Substitutions in an antibody Fv modelled against a ThiS family protein

The target is a ThiS family protein from Pelotomaculum, or possibly one domain of it: MGSEPASPITVKFKSYVTPSEHVEGFESGKEFPLKLRAAITLEELVQQLFSKNRNHIGFKVVNGKVVKDKVLSDGDLIEIYRLMGGG

The starting design is an antibody Fv: VH: EVQLVESGGGLVQPGGSLRLSCVASGFTFSDYFMNWVRQAPGKGLEWLSYISSIAGSTYYADSVKGRFTISRDNAKNSMYLQMNSLRAEDTAVYYCVRESSYDDDDDYSGFFDSWGQGTLVTVSS VL: DIVMTQSPLSLPVTPGEPASISCRSSQSLTAIGKNFLDWYLQKPGQSPQLLIYLGSNRFSGVPDRFSGSGSGTDFTLKISRVEAEDVGVYYCMQNLAPDTFGQGTRLEIK

In silico complex, binder last:
């Protein structure tokens, strides 16, 4: 039927915002491997992990570049940052 | 060569609905994030929403969240804005805007490199 | 939201003289060594057009009399010698978080 089966990927995840969902291996500011059943977008991942506090995320970085969204690839380094408060 | 042409603007009463369209040409539409930006008469620019090039990921300004829906049809090189529960403050020229693409070698900023001519929406009793 | 504040809001300029427009943000726009601040010009009767991205990079086709500078929360657009075709409204925009524009600076020839 389909000629392109979904393949699991592993990303490197680091967040300074605590996910609202339980995430095995998470520690604030510490990179850890996160396994995904298939390639999904960054925004899909964020909605899954930060389902109740998405608005606490300021900006997102993938492989050293600030992005709004990206199709995640095996080995991607994802970093989630909080905006610093205004004065 | 890059062209963005908005349509669907017009006069509508408060509480009404309107659907805007943007037809793109001159580039690979499916590779680009697309945005709506509006400008009330005599006023400044207000960003409203984006839709990603990927799987329809969307984000909205608080002023329109829950009332406006952005969508795209890559087969038709088209983007849409469904506007519901319209208010007088929604009166504006609405621009279709292409966002710069990401790549590994460039300094990306998500800047708006192409703008359509705009379509006027007037919400009045 | 990140609030963007421009000054001045109105800028009458004699042709051939320099002009300077300030943009301040409520939060730092500097991240990962880059400044997430763009400048746009809307000429009378036209749609906006990009001038400067990432704080200081001129977009393709923009004359070199336009330059951007600044970092953190304070950014400046300079026009070294204003020409008649530079008339219009200048907007800064941040795109680190959900995009927001400054209120605009109207540049006019006096």
């Amino acid at each position: 039927m389909g000629s392109e089966p979904a393949s699991p990927i592993t990303v490197k995840f680091k967040s300074y915002v605590t996910p609202s969902e339980h995430v095995e291996g998470f520690e604030s500011g510490k990179e850890f491997p996160l396994k995904l059943r298939a390639a999904i977008t960054l925004e899909e991942l964020v909605q899954q992990l930060f389902s109740k506090n998405r608005n606490h995320i300021g900006f997102k970085v993938v492989n050293g570049k600030v992005v709004k969204d990206k199709v995640l690839s095996d080995g991607d380094l994802i970093e989630i940052y909080r905006l610093m408060g205004g004065g | 060569e890059v062209q963005l042409v908005e349509s669907g603007g017009g006069l509508v009463q408060p509480g009404g609905s309107l659907r805007l369209s943007c037809v793109a040409s001159g580039f690979t539409f499916s590779d680009y994030f697309m945005n709506w930006v509006r400008q009330a008469p005599g006023k400044g620019l207000e960003w409203l929403s984006y839709i990603s090039s990927i799987a329809g990921s969307t984000y909205y300004a608080d002023s329109v969240k829950g009332r406006f829906t952005i969508s795209r049809d890559n087969a038709k090189n088209s983007m849409y804005l469904q506007m519901n529960s319209l208010r007088a403050e929604d009166t504006a020229v609405y621009y279709c805007v292409r966002e710069s693409s990401y790549d590994d070698d460039d300094d990306y900023s998500g800047f708006f490199d192409s703008w359509g001519q705009g379509t006027l929406v007037t919400v009045s009793s | 939201d990140i609030v963007m504040t421009q000054s001045p809001l109105s800028l009458p300029v004699t042709p051939g003289e320099p002009a300077s427009i300030s943009c301040r943000s409520s939060q730092s726009l500097t991240a990962i060594g880059k400044n997430f601040l763009d400048w746009y010009l809307q000429k009378p009767g036209q749609s906006p057009q990009l001038l400067i991205y990432l704080g200081s990079n001129r977009f393709s086709g923009v004359p070199d009399r336009f330059s951007g500078s600044g970092s953190g929360t304070d950014f400046t657009l300079k026009i070294s010698r204003v020409e008649a075709e530079d008339v219009g409204v200048y907007y800064c925009m941040q795109n680190l978080a959900p995009d927001t524009f400054g209120q605009g600076t109207r540049l006019e020839i006096k």

Numbering is sequential along each chain and follows no antibody scheme. Binder residues are marked VH or VL, and all others belong to the target. All structures and outcomes here are computed predictions, and none has been measured.

The site combines a hydrophobic patch on the target's strands (Phe59, Val61, Val66) with a largely charged stretch from Lys65 to Lys70, flanked by helix residues such as Glu43 and Arg54. In the starting design, VL covers the patch and reaches Leu83 and Met84, while VH meets the charged stretch and the helices. VH Glu99 and VL Asp99 both form salt bridges with Lys68. Each variant is built on the running best and compared with it.

Variant 1. VH Tyr59Asp + VH Asp103Ser + VL Ala31Phe leaves the modelled likelihood of binding about the same. In CDR-H2, VH Asp59 forms a salt bridge with Arg54, against which the tyrosine packed. In CDR-H3, VH Ser103 makes a backbone hydrogen bond to Lys65, which the aspartate only grazed. In CDR-L1, VL Phe31 extends the alanine's contact with Phe59 to Val61, Val66 and Tyr81, but VL Ile32 loses Val61. Gains and losses may cancel, and none of the substitutions is kept.

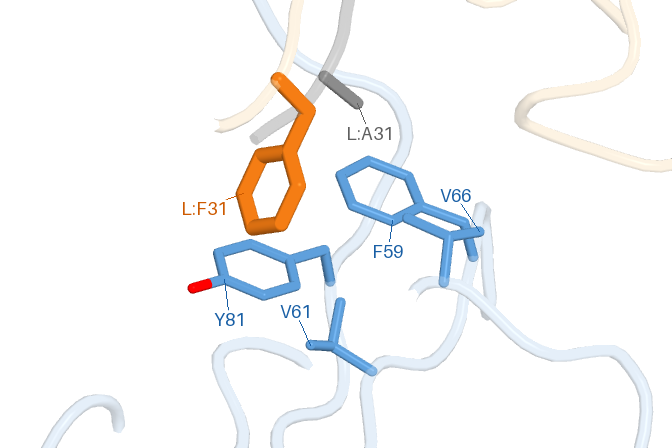
VL Ala31Phe beside target Phe59, Val61, Val66 and Tyr81, with the old side chain gray, the new one orange and target residues blue. These views use one predicted model apiece and draw its polar contacts as dashes; some don't hold up in repeat predictions, and the text doesn't count them.

Variant 2. With VL Ile32Val, the design is more likely to bind, by the model. This CDR-L1 position packs against Val61 before and after, and VH Phe33 gains contact with Lys68. The shorter side chain may let the Fv settle more comfortably, although the contacts offer little explanation. This variant becomes the running best.

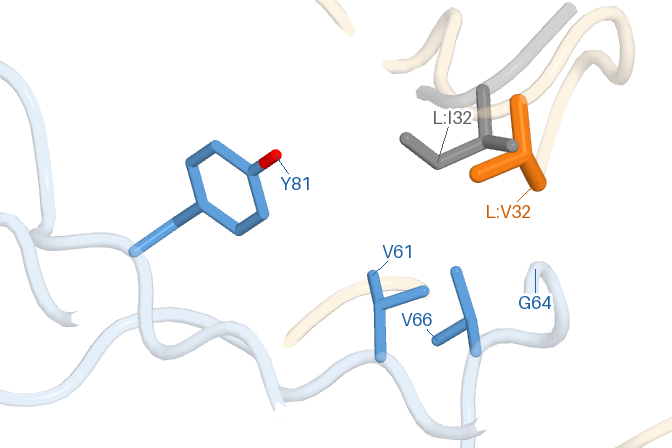
VL Ile32Val with target Val61, Gly64, Val66 and Tyr81.

Variant 3. VH Tyr50Leu makes binding less likely in the model. Leucine keeps this CDR-H2 position against Lys68, and VH Tyr59 gains hydrogen bonds to Glu43 and the Lys68 backbone, so the contacts do not account for the decline. In these surroundings, a ring may support the lysine's long aliphatic stem better. The substitution is set aside.

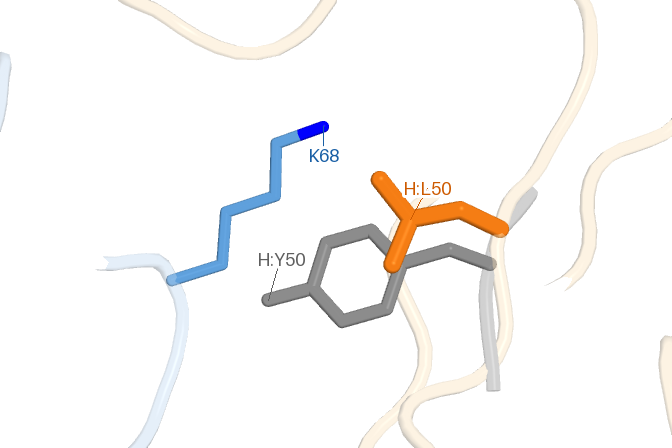
VH Tyr50Leu beside target Lys68.

Variant 4. The model rates VH Tyr50Thr far less likely to bind. Threonine makes no lasting contact where tyrosine lay against Lys68, and the pose shifts. VH Tyr59 no longer packs on Arg54, nor VH Glu99 on Lys68. The position appears to need enough length to reach the lysine, and the running best stands.

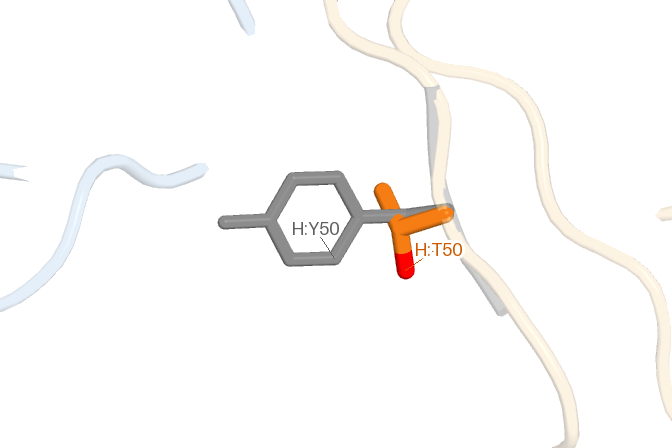
VH Tyr50Thr, with the old binder laid onto the new pose and no target residue close enough to draw.

Variant 5. VL Phe36Ser is far less likely to bind, by the model. The CDR-L1 phenylalanine rests on Val66, whereas serine has no stable contact with the target. VL Leu96 also loses Val66, and VL Val32 moves from Val61 onto it. The ring probably organizes the packing over this hydrophobic patch, which a small polar side chain cannot do. VL Phe36 stays.

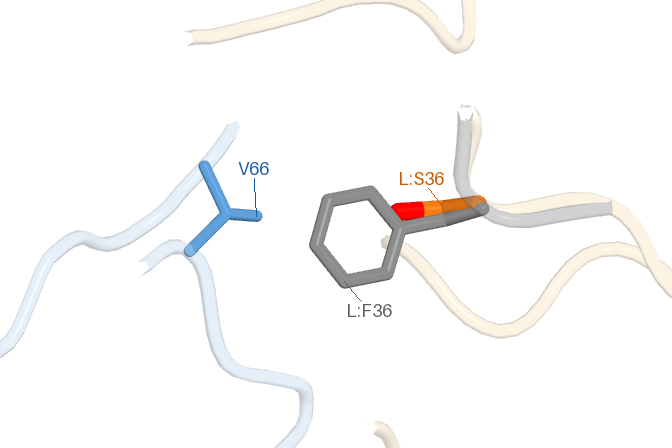
VL Phe36Ser and target Val66, with the old binder laid onto the new pose.

Variant 6. Predicted binding becomes far less likely with VH Asp103Tyr. The aspartate only brushes Lys65, yet with tyrosine the model cannot place the Fv with confidence. Since serine was tolerated here among the substitutions of variant 1, bulk or an altered CDR-H3 shape is a likelier cause than lost charge. The variant is dropped.

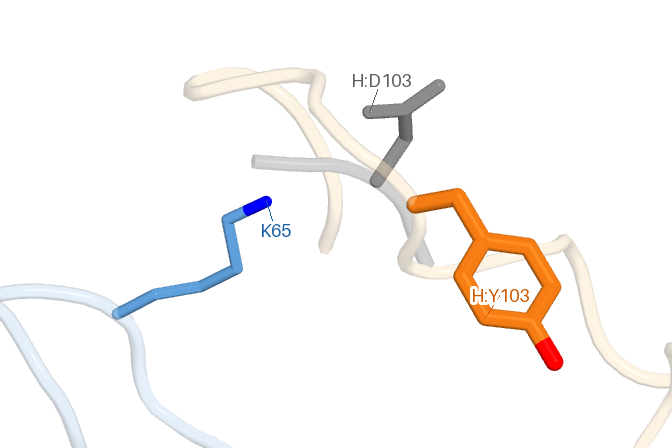
VH Asp103Tyr near target Lys65.

Variant 7. VL Val32His lowers the modelled likelihood of binding. Histidine still meets Val61, and VH Asp105 gains a salt bridge with Lys65, but VL Gln27 loses Leu83. A larger, more polar ring may sit less well on the hydrophobic patch, consistent with valine also outperforming isoleucine. Valine is retained.

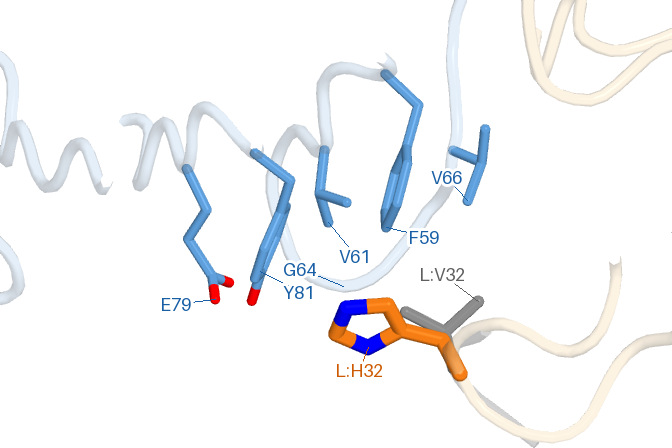
VL Val32His with target Phe59, Val61, Gly64, Val66, Glu79 and Tyr81.

Variant 8. VH Ser52Ala is about as likely to bind as the running best, by the model. Either residue at this CDR-H2 position makes only glancing contact with Asp69, so the hydroxyl seems to add little. VH Ile54 loses its packing on Lys70 without evident cost. The substitution is not adopted.

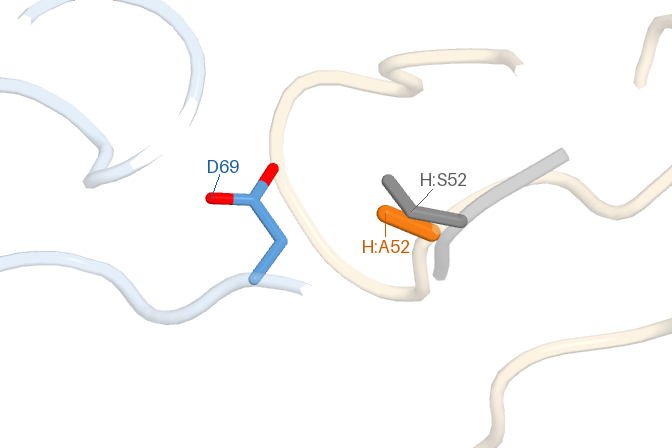
VH Ser52Ala near target Asp69.

Variant 9. By the model, VH Glu99Tyr is less likely to bind. Tyrosine preserves this CDR-H3 position's packing on Lys68 but cannot form the glutamate's salt bridge. New hydrogen bonds to Lys68 from VH Tyr50, VL Asn95 and VL Ala97, each involving backbone atoms, apparently fail to replace the charge pairing. The glutamate stays.

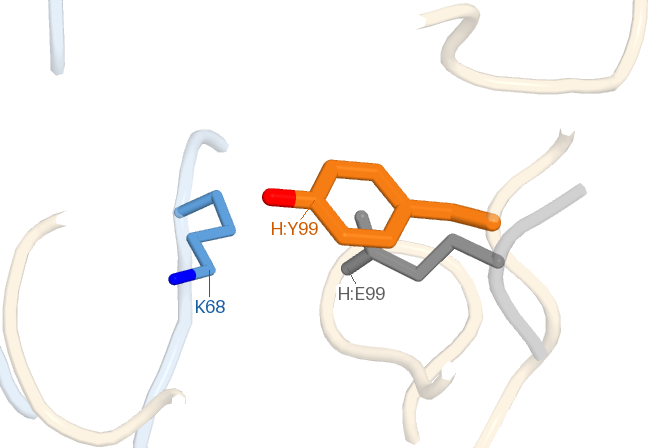
VH Glu99Tyr beside target Lys68.

Variant 10. VL Phe36Val leaves the design far less likely to bind in the model. No reliable pose emerges once the ring that covered Val66 is removed. Taken with the serine result, this suggests that hydrophobicity alone is insufficient and that the position needs phenylalanine's size or shape. The running best is unchanged.

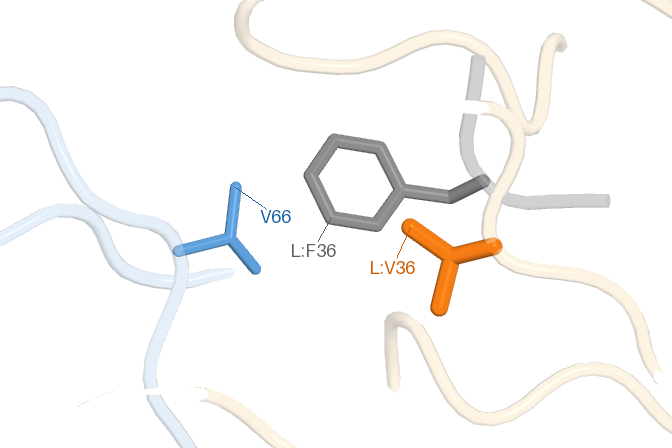
VL Phe36Val near target Val66.

Variant 11. The model finds VH Tyr108Glu more likely to bind. The CDR-H3 tyrosine had no persistent target contact, whereas glutamate packs against Lys65. Nearby, VH Asp107 meets Lys70 and VH Ser109 forms a backbone-to-backbone hydrogen bond with Val66. An acidic residue plausibly suits this lysine-rich edge and lets the loop lie along the strand, though the glutamate itself shows no salt bridge. This variant is the new running best.

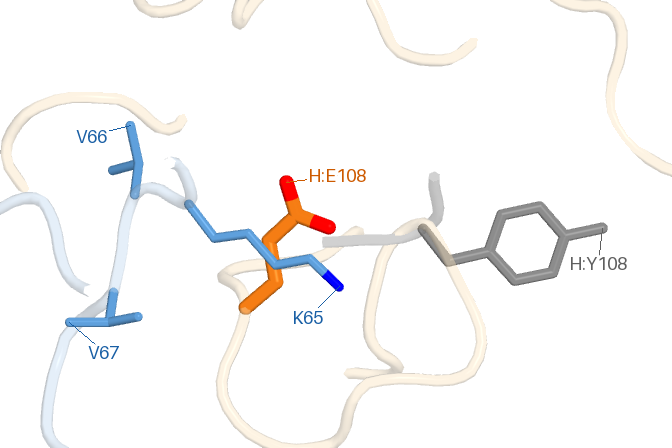
VH Tyr108Glu with target Lys65, Val66 and Val67, the old binder laid onto the new pose.

Variant 12. VL Val32Pro + VL Leu96His + VL Asp99Thr is far less likely to bind, by the model. Beforehand, VL Val32 packs on Val61 and Gly64, while in CDR-L3 VL Leu96 covers Phe59 and Val66 and VL Asp99 pairs with Lys68. Afterwards the model reaches no dependable pose. Proline may distort CDR-L1, histidine brings polarity to the patch and threonine removes a charge, but their effects cannot be separated. None is kept.

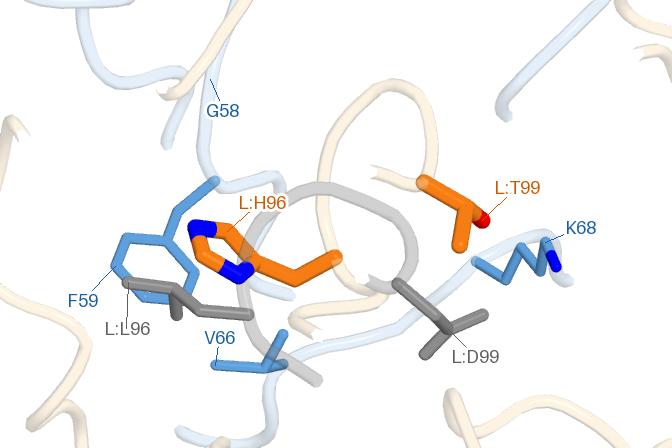
VL Leu96His and VL Asp99Thr with target Gly58, Phe59, Val66 and Lys68.

Variant 13. VH Tyr102Asp makes little difference to the predicted likelihood of binding. This CDR-H3 tyrosine touched Val67 in the starting design, but in the running best it has no consistent contact, and aspartate makes none either. Added negative charge seems not to help where it has no partner. The tyrosine remains.

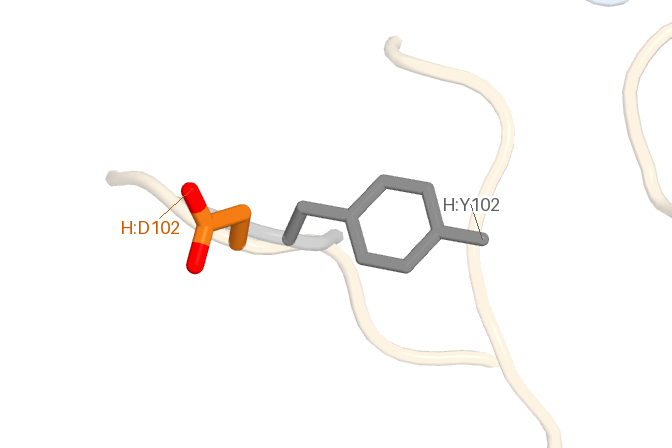
VH Tyr102Asp, with no target residue close enough to draw.

Variant 14. With VH Phe33Met + VH Tyr50Leu + VH Ala55Arg, binding is more likely, by the model. VH Met33 in CDR-H1 and VH Leu50 pack on Lys68, as the aromatic residues did. In CDR-H2, where alanine made no regular contact, VH Arg55 forms a salt bridge with Glu44, packs on Thr41 and hydrogen bonds to the Ala39 backbone. VH Tyr59 gains hydrogen bonds to Glu43, Lys60 and the Lys68 backbone, while VH Asp107 loses Lys70 and VL Asp99 loses its salt bridge.

The arginine's reach to an acidic helix residue is a plausible source of the gain, but no variant isolates it. VH Leu50 was unfavorable alone in variant 3, so it may be either outweighed or better accommodated here. All three substitutions pass into the running best.

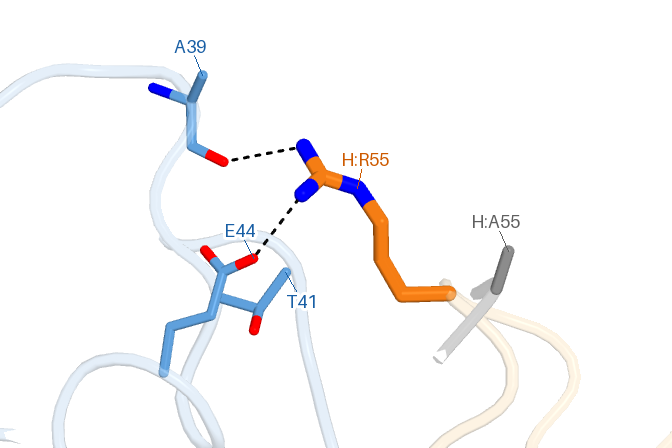
VH Ala55Arg with target Ala39, Thr41 and Glu44.

Variant 15. The modelled likelihood of binding is essentially unchanged by VH Ser109Thr. Like serine, threonine packs on Val66, pairs with its backbone and hydrogen bonds to Lys68, although VL Asn95 loses its own bond to that lysine. Either small hydroxyl side chain appears to serve in this part of CDR-H3, and serine is retained.

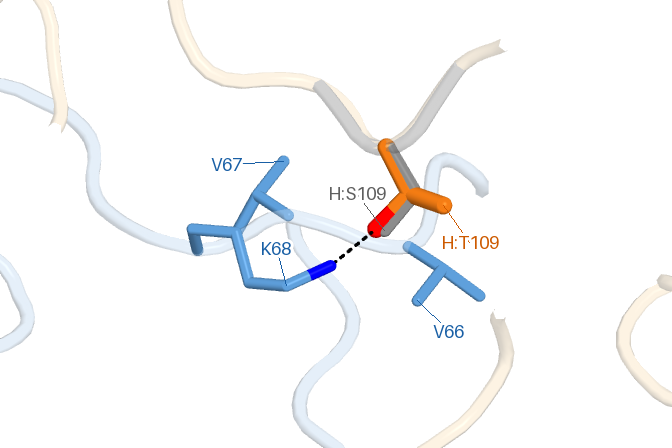
VH Ser109Thr with target Val66, Val67 and Lys68.

Variant 16. VH Ser109Gln is less likely to bind, by the model. Glutamine keeps the serine's contacts and adds packing on Lys68. Elsewhere, however, VH Ser57 loses Glu43, VH Tyr59 loses its hydrogen bond to Lys60 and VL Val32 loses Gly64. The longer side chain may push the partners slightly apart, and it is not carried forward.

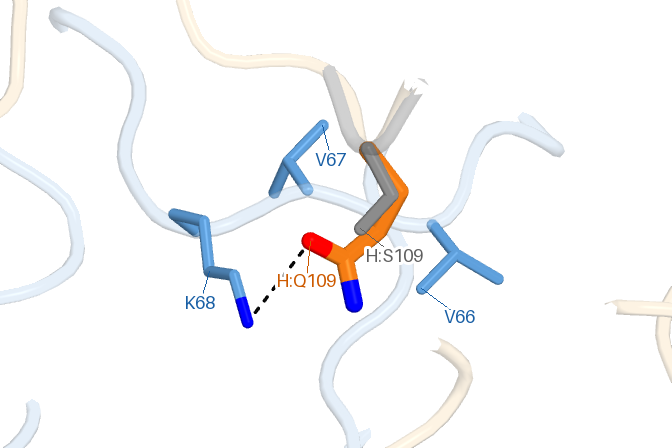
VH Ser109Gln with target Val66, Val67 and Lys68.

Variant 17. VH Ser57Ala leaves the design about as likely to bind in the model. Alanine keeps the CDR-H2 contact with Glu43 but gives up the serine's hydrogen bond to Asp69. That bond appears dispensable, perhaps because water can replace it. The running best stands.

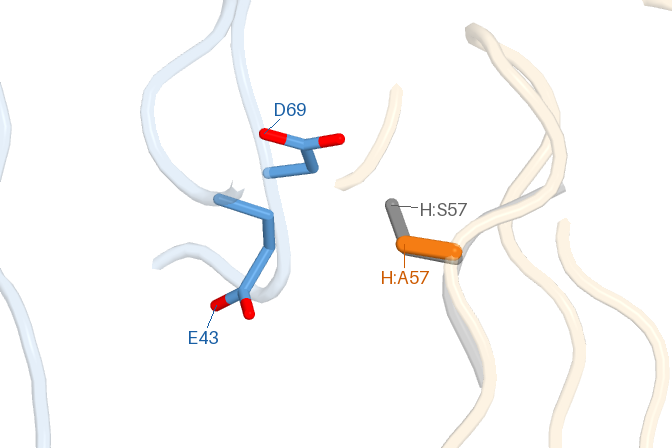
VH Ser57Ala with target Glu43 and Asp69.

The best design overall is variant 14, which carries VH Phe33Met + VH Tyr50Leu + VH Ala55Arg + VH Tyr108Glu + VL Ile32Val. By the model, it is far more likely to bind than the starting design, and its interface is predicted with confidence.

The final sequence is: VH: EVQLVESGGGLVQPGGSLRLSCVASGFTFSDYMMNWVRQAPGKGLEWLSLISSIRGSTYYADSVKGRFTISRDNAKNSMYLQMNSLRAEDTAVYYCVRESSYDDDDDESGFFDSWGQGTLVTVSS VL: DIVMTQSPLSLPVTPGEPASISCRSSQSLTAVGKNFLDWYLQKPGQSPQLLIYLGSNRFSGVPDRFSGSGSGTDFTLKISRVEAEDVGVYYCMQNLAPDTFGQGTRLEIK

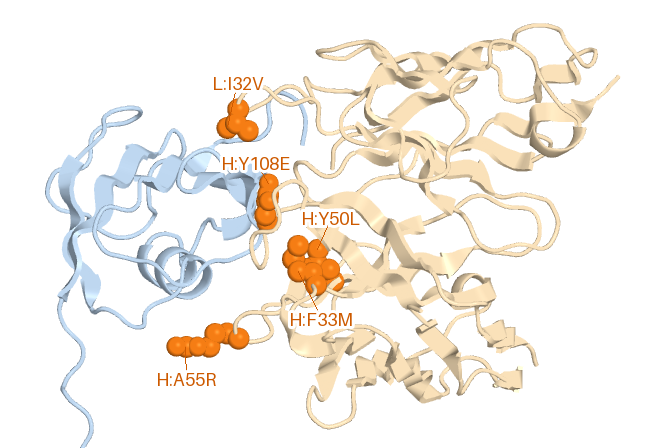
The whole final complex, with the target pale blue, the binder pale orange and side chains that differ from the start shown as orange spheres.

On the target's hydrophobic patch, the predictions favor phenylalanine at VL 36 over Val66 and a compact valine at VL 32 against Val61, with VL Leu96 covering Phe59 and Val66. Around Lys68, they favor side chains long enough to pack against it at VH 33 and VH 50, and serine or threonine at VH 109, where the backbone pairs with Val66. Glutamate is preferred to tyrosine at VH 99, although it is not among the final contacts. Lys65 is met by acidic CDR-H3 residues, including VH Asp105 and VH Glu108. On the helical side, VH Tyr59 supplies hydrogen bonds and VH Arg55 pairs with Glu44, though the arginine is supported only in combination.

The predictions disfavor small residues at VL 36 or VH 50, tyrosine at VH 103, histidine at VL 32 and glutamine at VH 109. They are largely indifferent to the substitutions tried at VH 52, 57 and 102, and they do not reward a new contact that comes at the expense of the surrounding fit.